# Tuning an antibody Fv against a BolA family regulator

The target is a BolA family transcriptional regulator from Gammaproteobacteria: MTEQELTALLLGAFPGSDVSVSLDGGHVDIHIISNAFEGLRPVACQQKVYAPLSGLIADGTLHAVNIKTGTPTSADNE

The starting binder is an antibody Fv: VH: QVQLVQSGAEVKKPGASVKVSCKASGYEFKEGSIHWVRQAPGQGLEWMGYINTKSGNIKYNEKFKGKATMTSDTSASTAYMELSSLRSDDTAVYYCAREDVDDYSGFDYWGQGTTVTVSS VL: DIVMTQSPSTLSASVGDRVTITCKASQSVDYFLAWYQQKPGKAPKLLISDATKLQSGVPSRFSGSGSGTEFTLTISSLQPDDFATYFCQQDYYVPDTFGQGTKLEIK

Co-folded model of the target and the binder:
């Protein structure tokens, strides 16, 4: 699994988003800016990003996932 | 066992302030947000906001911005909510509640509630 | 704000009855839906999280179902301890919102 493959996966799940991925072994840092996060609680934003990654987490490909989310009108949705 | 213990009942005059405490025990205080919920006499539940006890980030229901101020003291495992410029319609039971750390939704532990009565 | 509408507002039932309480969201809240029981003078007690997940210590006669905009709480065989007020809560969108409550009364 490469950063490019993971970025493509996330762009597919969040069309029109701004995605930044940093992958180091099974450790990944993700930052996504998308309208999909508008008005959501932080936990809901996290869940929406985890959902497309669930198979990679379950099989151990990813085992430390740090997620930041935001909207186009606000860069961080914390 | 997880426990949230709130400060005792308060009787206040209009224009005063009150600070309600919520002392947590039985879990790592920084593991989840503390939410505040009010219930006016004979009414339903109304969410006021949360404080993330790890980051210190606060989110208020817009209805309570300027009325409520949420803080926490991690060394004391205690969350606080201060209500300012009290009015008679601020009379309610105020609950603190812990965000469920194992599930995506729900508050799994609640304080016993603090009755705030505002009367002239 | 997401409006959570419970029905019925009051429900009269007998011990042993199967009861269903519904909660309708004004827009999808996915499965971010919780059910609470509240007795007079007490804090709410979490029964169901994530629409369907029964909380530890809650009797198995309680169950939750639904996703998106429509959710149900079912009590399969009503017991005397179950006469209380029930609330749903969405915590998908800010602000969190609760249903107006359903008072379950003895018939």
């Amino acid at each position: 699994m490469t950063e490019q493959e993971l970025t493509a996966l996330l762009l597919g799940a969040f069309p029109g988003s701004d995605v930044s991925v940093s992958l180091d072994g099974g450790h990944v840092d993700i930052h996504i800016i998308s309208n999909a996060f508008e008005g959501l609680r932080p936990v809901a934003c996290q869940q929406k990003v985890y959902a497309p990654l669930s198979g990679l987490i379950a099989d151990g490909t990813l085992h430390a996932v740090n997620i930041k989310t935001g909207t186009p009108t606000s860069a961080d949705n914390e | 066992q997880v426990q949230l213990v709130q400060s005792g009942a308060e009787v206040k005059k209009p224009g005063a302030s009150v600070k309600v405490s919520c002392k947590a025990s039985g879990y790592e205080f920084k593991e989840g947000s503390i939410h505040w919920v009010r219930q006016a006499p004979g009414q339903g539940l109304e969410w006021m906001g949360y404080i993330n006890t790890k980051s210190g980030n606060i989110k208020y229901n817009e209805k309570f911005k300027g009325k409520a101020t949420m803080t926490s003291d991690t060394s004391a495992s205690t969350a606080y909510m201060e209500l300012s410029s009290l009015r008679s319609d601020d009379t309610a039971v105020y609950y603190c509640a812990r965000e469920d750390v194992d599930d995506y939704s729900g508050f799994d532990y609640w304080g016993q509630g603090t009755t705030v009565t505002v009367s002239s | 704000d997401i409006v959570m509408t419970q029905s019925p507002s009051t429900l009269s039932a007998s011990v042993g009855d199967r009861v269903t309480i519904t909660c309708k969201a004004s827009q999808s809240v996915d499965y971010f839906l919780a059910w609470y029981q509240q007795k007079p003078g007490k804090a709410p007690k979490l029964l169901i999280s994530d629409a369907t997940k029964l909380q530890s210590g809650v009797p198995s006669r309680f169950s939750g179902s639904g996703s998106g905009t429509e959710f149900t709480l079912t009590i399969s065989s009503l017991q005397p301890d179950d006469f209380a007020t029930y609330f749903c809560q969405q915590d998908y969108y800010v602000p969190d919102t609760f249903g107006q409550g359903t008072k379950l009364e003895i018939k």

The site runs from a target loop, E38 to R41, into a helix carrying P42, V43, A44, Q47 and K48. At the start, target R41 forms salt bridges with VH E99, VL D91 and VL D96, while aromatic binder side chains lie against the helix.

Binder residues are marked VH or VL, and unmarked residues belong to the target. Numbering is sequential along each chain and follows no antibody scheme. Each design makes swaps in the parent, the best design so far. All structures and binding effects here are model predictions, so experiments might tell a different story.

## The acidic groups around R41

What does VH Y50F + VH E99W + VL F32H do? In the parent, VH Y50 rests on P42, VH E99 pairs with R41, and VL F32 covers V43, A44 and Q47.

Result: Predicted affinity falls, and the parent stays. No reliable binding pose emerges, so the new contacts are unknown. Replacing a charge partner of R41 with a bulky, neutral ring is a plausible cost, though any of the swaps could contribute.

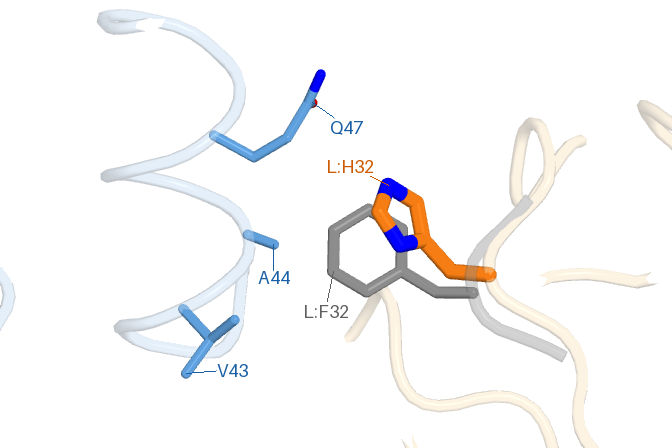
VL F32H, laid onto the parent's pose near V43, A44 and Q47, with the old side chain gray, the new one orange and target residues blue. Each close-up shows one of several predicted models, with close polar atoms joined by dashes; the discussion ignores those that don't recur across predictions.

How does VH H35W + VL D91E fare? VH H35 only grazes R41, whereas VL D91 holds it through a salt bridge and a backbone hydrogen bond.

Result: This is expected to be a weaker binder and is dropped. Its placement on the target is uncertain. Both swaps add size and the acid keeps its charge, so crowding around R41 is one possible explanation.

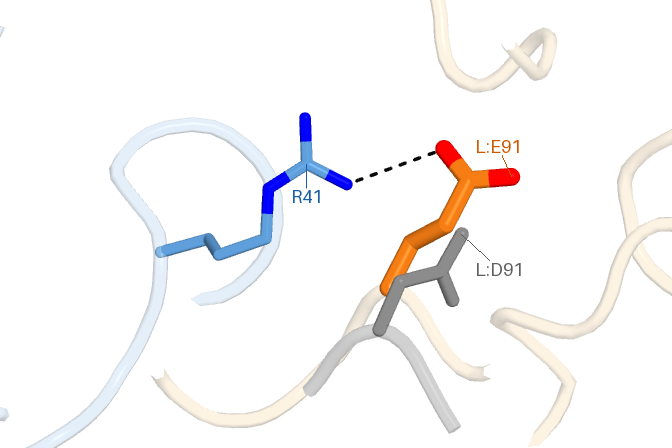
VL D91E beside target R41.

## The helix face and its junction with the loop

What happens with VL D30E + VL F32R? VL D30 makes only marginal contact with Q47, and the VL F32 ring lies across V43, A44 and Q47.

Result: Predicted affinity rises, and this design becomes the parent. VL E30 forms a salt bridge with K48, while VL R32 keeps the contact with V43. Elsewhere, VH Y104 shifts from Q47 to Q46, and VL Y93 leaves G39. Glutamate is one carbon longer than aspartate, which probably lets it reach the lysine, but the gain belongs to the pair of swaps.

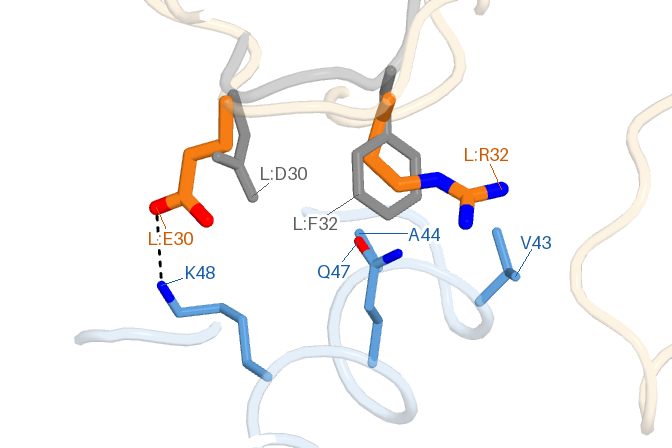
VL F32R and VL D30E with target V43, A44, Q47 and K48.

Where does VH N57D + VH Y104E + VL D91N lead? VH N57 touches E78 at the target's end, and VH Y104 sits against V43 and Q46. In this parent, VL D91 only brushes R41, V43 and A44.

Result: The design is expected to be a stronger binder, and all three swaps carry forward. VH E104 forms a salt bridge with R41, lies against P42 and V43, and hydrogen bonds to the V43 backbone. VH D57 has no lasting contact, and VL N91 just grazes R41. Some packing is lost: VH Y50 on P42, VL R32 on V43 and VL D96 on R41.

The first turn of a helix exposes backbone NH groups, so a carboxylate here can plausibly satisfy both the helix and the neighboring arginine. That makes VH E104 an attractive explanation, although it is not tested alone.

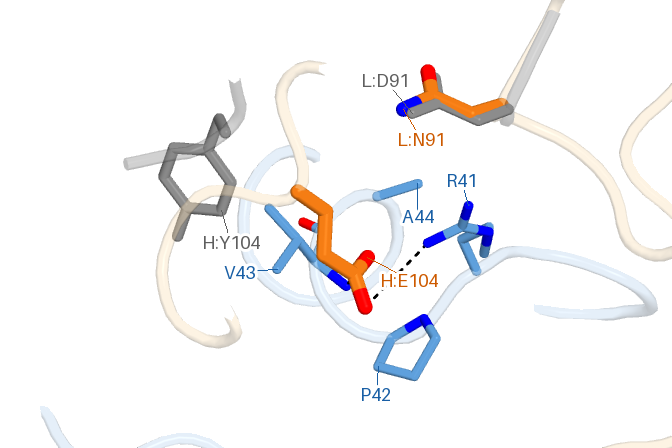
VH Y104E and VL D91N with target R41, P42, V43 and A44, the old binder laid onto the new pose.

## The loop from E38 to R41

What comes of VH F107M + VL Y93R? VH F107 is at the edge of contact with R41, and VL Y93 leans on L40.

Result: Modelled affinity rises, making this the new parent. VL R93 still meets L40 and adds a hydrogen bond to the E38 backbone, while VH M107 makes no persistent contact. VH Y50 now rests on R41, and VL R32 on V43 and Q47. Arginine may suit this spot because its carbon stem can lie on leucine while its tip reaches a backbone carbonyl. An indirect effect of VH M107 is also possible.

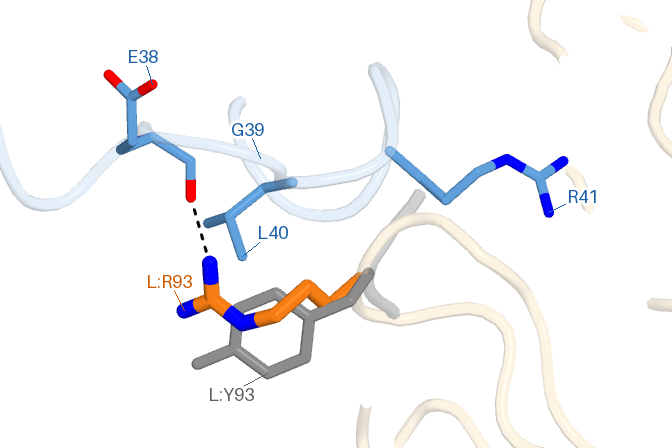
VL Y93R with target E38, G39, L40 and R41.

How does the interface respond to VL N91Q + VL V94N? VL N91 lightly touches R41. VL V94 presses against R41 and shares a main-chain hydrogen bond with G39.

Result: Predicted affinity falls sharply, so the parent is kept. VL N94 preserves the bond to G39 but loses the packing on R41, and VL Q91 remains marginal. VL R32 trades packing on Q47 for A44. A polar amide may be a poor substitute for valine beside the arginine's stem, though these modest contact changes do not fully explain so large a drop.

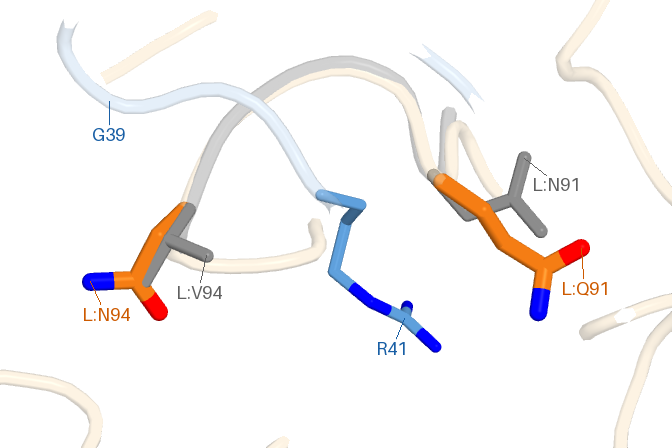
VL V94N and VL N91Q with target G39 and R41.

What would you expect from VH E99R + VL R93H? VH E99 is salt-bridged to R41, and VL R93 engages L40 and the E38 backbone.

Result: A much weaker binder is predicted, with no dependable pose, and neither swap is kept. The charge reversal probably sets one arginine against another, and histidine may be too short to reach E38.

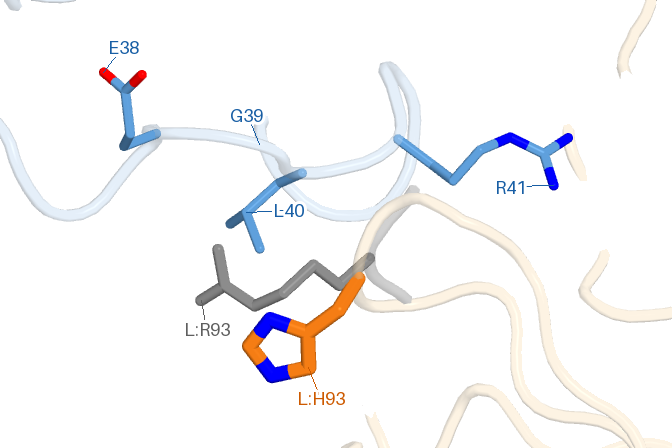
VL R93H, laid onto the parent's pose, with target E38, G39, L40 and R41.

## R41 and the first helical turn

What follows from VH E104W + VL D50K? VH E104 links R41, P42 and V43, while VL D50 scarcely reaches Q47.

Result: Computed affinity falls steeply, and the parent stands. The binder cannot be placed with confidence. Tryptophan offers neither the negative charge nor the hydrogen bond acceptors of glutamate, which likely matters, and the added lysine may be unwelcome near an already positive site.

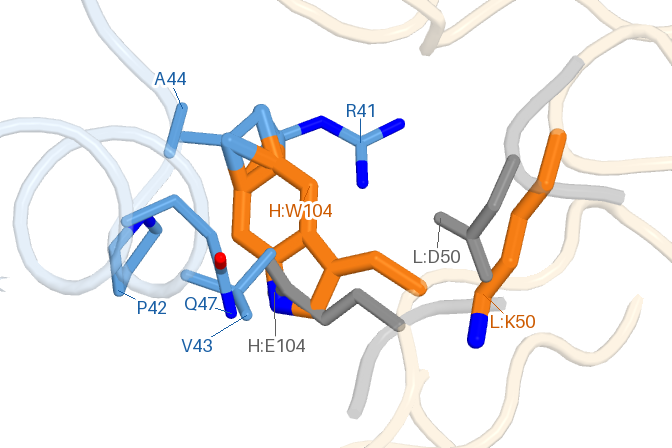
VH E104W and VL D50K with target R41, P42, V43, A44 and Q47.

How about VL R93K + VL D96T? VL R93 bonds to the E38 backbone and lies on L40, and VL D96 forms a salt bridge with R41.

Result: The design is expected to be a weaker binder and is set aside. VL K93 rests on G39 and L40 without the hydrogen bond, and VL T96 touches R41 without a charge to offer. VH E104 gains packing on R41 as VL V94 loses it. Simple contact seems not to replace the lost polar interactions.

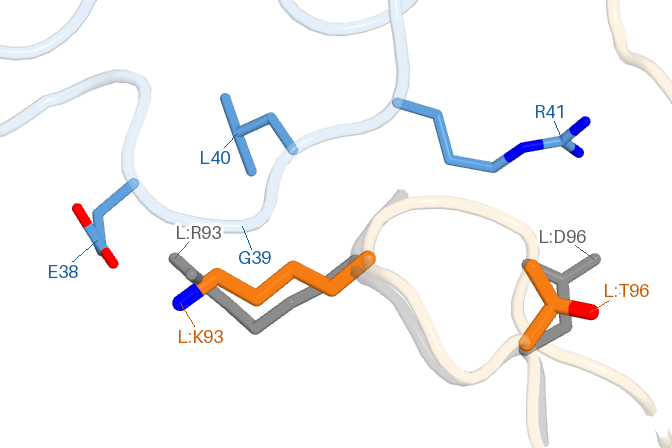
VL R93K and VL D96T with target E38, G39, L40 and R41.

What is the effect of VH Y50V + VH E104W? VH Y50 lies against R41. VH E104 pairs with that same arginine, contacts P42 and V43, and bonds to the V43 backbone.

Result: Predicted affinity falls a long way, leaving the parent in place. There is no trustworthy pose to inspect. Both designs containing VH E104W fare very poorly, which supports a role for the glutamate, although each has a second swap. Here valine may also be too small to reach R41.

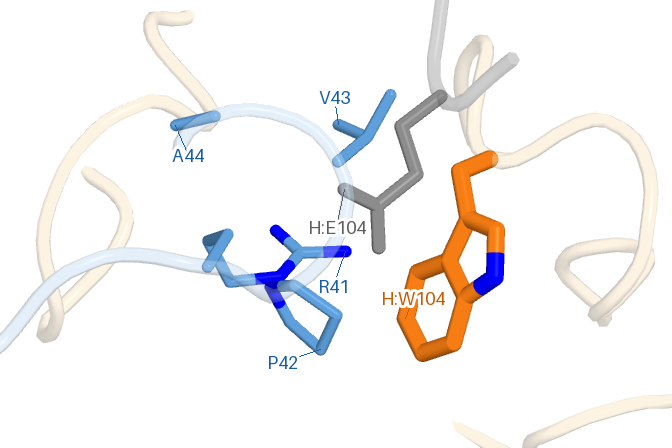
VH E104W with target R41, P42, V43 and A44.

## The surface around V43

What does VH S55D + VH V101I + VL R32F change? Neither VH residue has a stable target contact. VL R32 lies on V43 and Q47 and hydrogen bonds to Q47.

Result: Predicted affinity is about level, and the parent is retained. VL F32 covers V43, A44 and Q47 without the hydrogen bond. VH I101 skims V43, and VH D55 stays out of steady contact. Broader packing may offset the lost bond.

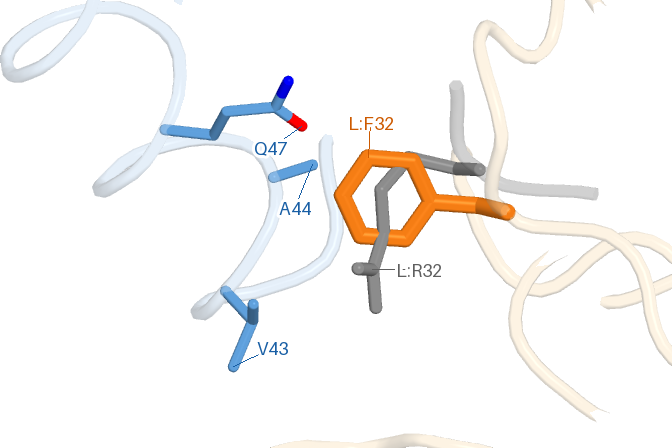
VL R32F with target V43, A44 and Q47.

And what of VH D102A + VH D103K + VL R32F? Both aspartates only brush V43, while VL R32 engages V43 and Q47.

Result: Modelled affinity falls, and the swaps are discarded. VL F32 makes the same contacts as in the previous design, and both new VH residues remain peripheral. The contacts do not explain the difference. Removing two acids may alter the VH loop's shape or weaken its attraction to the positive site.

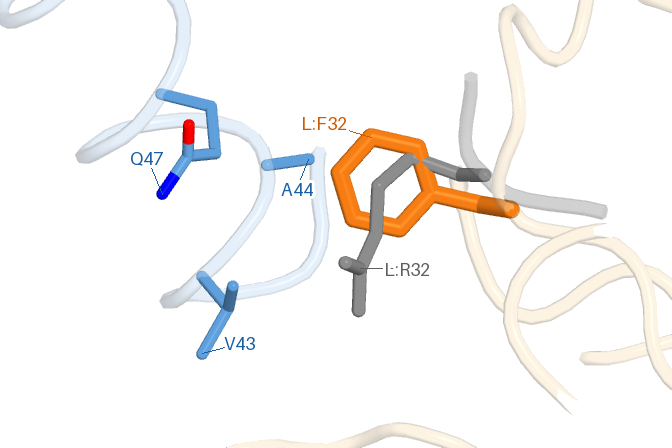
VL R32F beside target V43, A44 and Q47.

## The flanks of the site

How does VL Y92I + VL R93Y turn out? VL Y92 nestles against L40 and A44, shares a main-chain hydrogen bond with R41, and also bonds to K48. VL R93 contacts L40 and the E38 backbone.

Result: This is expected to be a far weaker binder, so the parent remains. VL I92 keeps the packing and main-chain bond but loses K48. VL Y93 lies on G39 and L40 without bonding to E38, and VL R32 loses its packing on V43 and Q47. Giving up hydrogen bonds at both ends of the site probably loosens the fit.

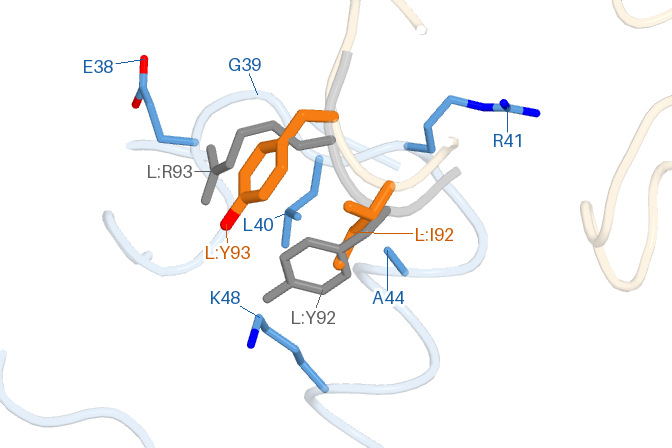
VL Y92I and VL R93Y with target E38, G39, L40, R41, A44 and K48.

What do you make of VH Y50F + VL D50I? VH Y50 rests on R41, and VL D50 has only a glancing contact with Q47.

Result: Predicted affinity falls, and the design is not kept. VH F50 still meets R41, VL I50 has no consistent contact, and VL R32 stops packing against Q47. The lost aspartate may have helped position VL R32, or the tyrosine hydroxyl may matter in a way the contacts do not show.

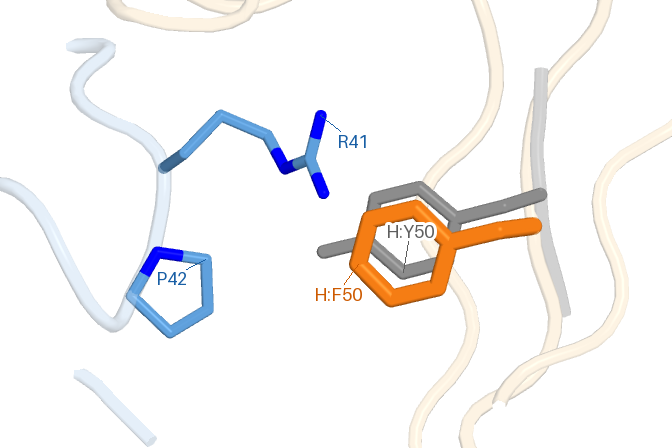
VH Y50F with target R41 and P42.

Where does VH G32Y + VH D103K leave the binder? VH G32 has no regular contact with the target, and VH D103 just grazes V43.

Result: Computed affinity is essentially unchanged, and the parent stays. VH Y32 finds no steady partner, and VH K103 remains at the fringe of V43. Both positions appear tolerant. This casts some suspicion on VH D102A in the earlier design with VH D103K, though a combined effect is also possible.

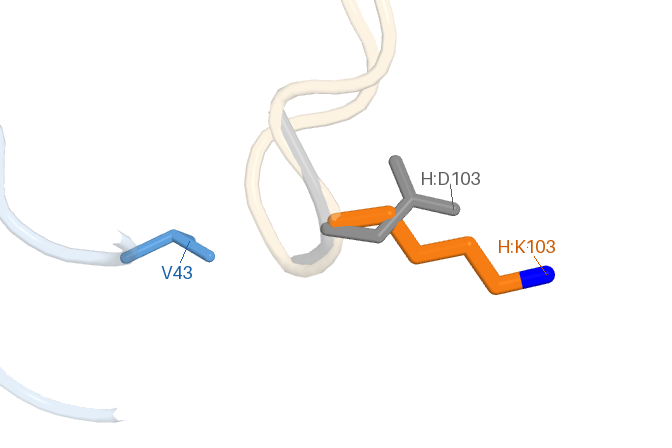
VH D103K beside target V43.

## The whole interface

The best design carries VH N57D + VH Y104E + VH F107M + VL D30E + VL F32R + VL D91N + VL Y93R. It is expected to be a far stronger binder than the start, and its interface is predicted with moderate confidence.

Its sequence is: VH: QVQLVQSGAEVKKPGASVKVSCKASGYEFKEGSIHWVRQAPGQGLEWMGYINTKSGDIKYNEKFKGKATMTSDTSASTAYMELSSLRSDDTAVYYCAREDVDDESGMDYWGQGTTVTVSS VL: DIVMTQSPSTLSASVGDRVTITCKASQSVEYRLAWYQQKPGKAPKLLISDATKLQSGVPSRFSGSGSGTEFTLTISSLQPDDFATYFCQQNYRVPDTFGQGTKLEIK

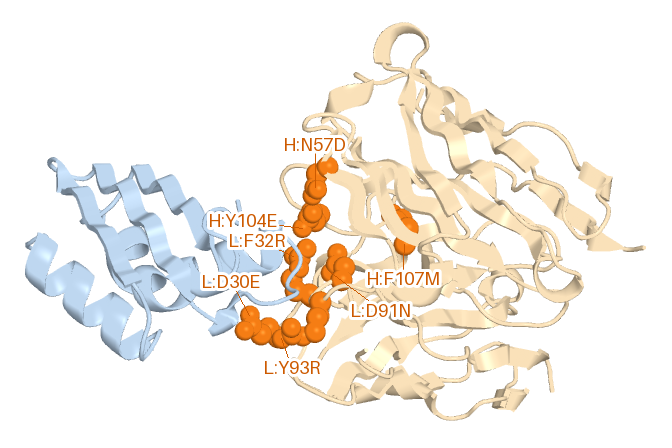
The final complex, with the target pale blue, the binder pale orange and side chains that differ from the start as orange spheres.

The predictions favor a binder built around target R41, with acids at VH 99, VH 104 and VL 96, and with VH Y50 and VL V94 packed alongside. Glutamate at VH 104 also bonds to the backbone at the start of the helix. Along the target loop, they favor main-chain hydrogen bonds from VL Y92 and VL V94, plus an arginine at VL 93 that reaches E38. On the helix, they favor VL E30 and VL Y92 as partners for K48, while VL 32 appears to accept arginine or phenylalanine.

Because the swaps come in groups, each position's share remains an inference. The predictions disfavor designs that put bulky, neutral or positive side chains in place of those three acids, enlarge residues close to R41, make VL 94 polar, or give up the hydrogen bonds to E38 and K48.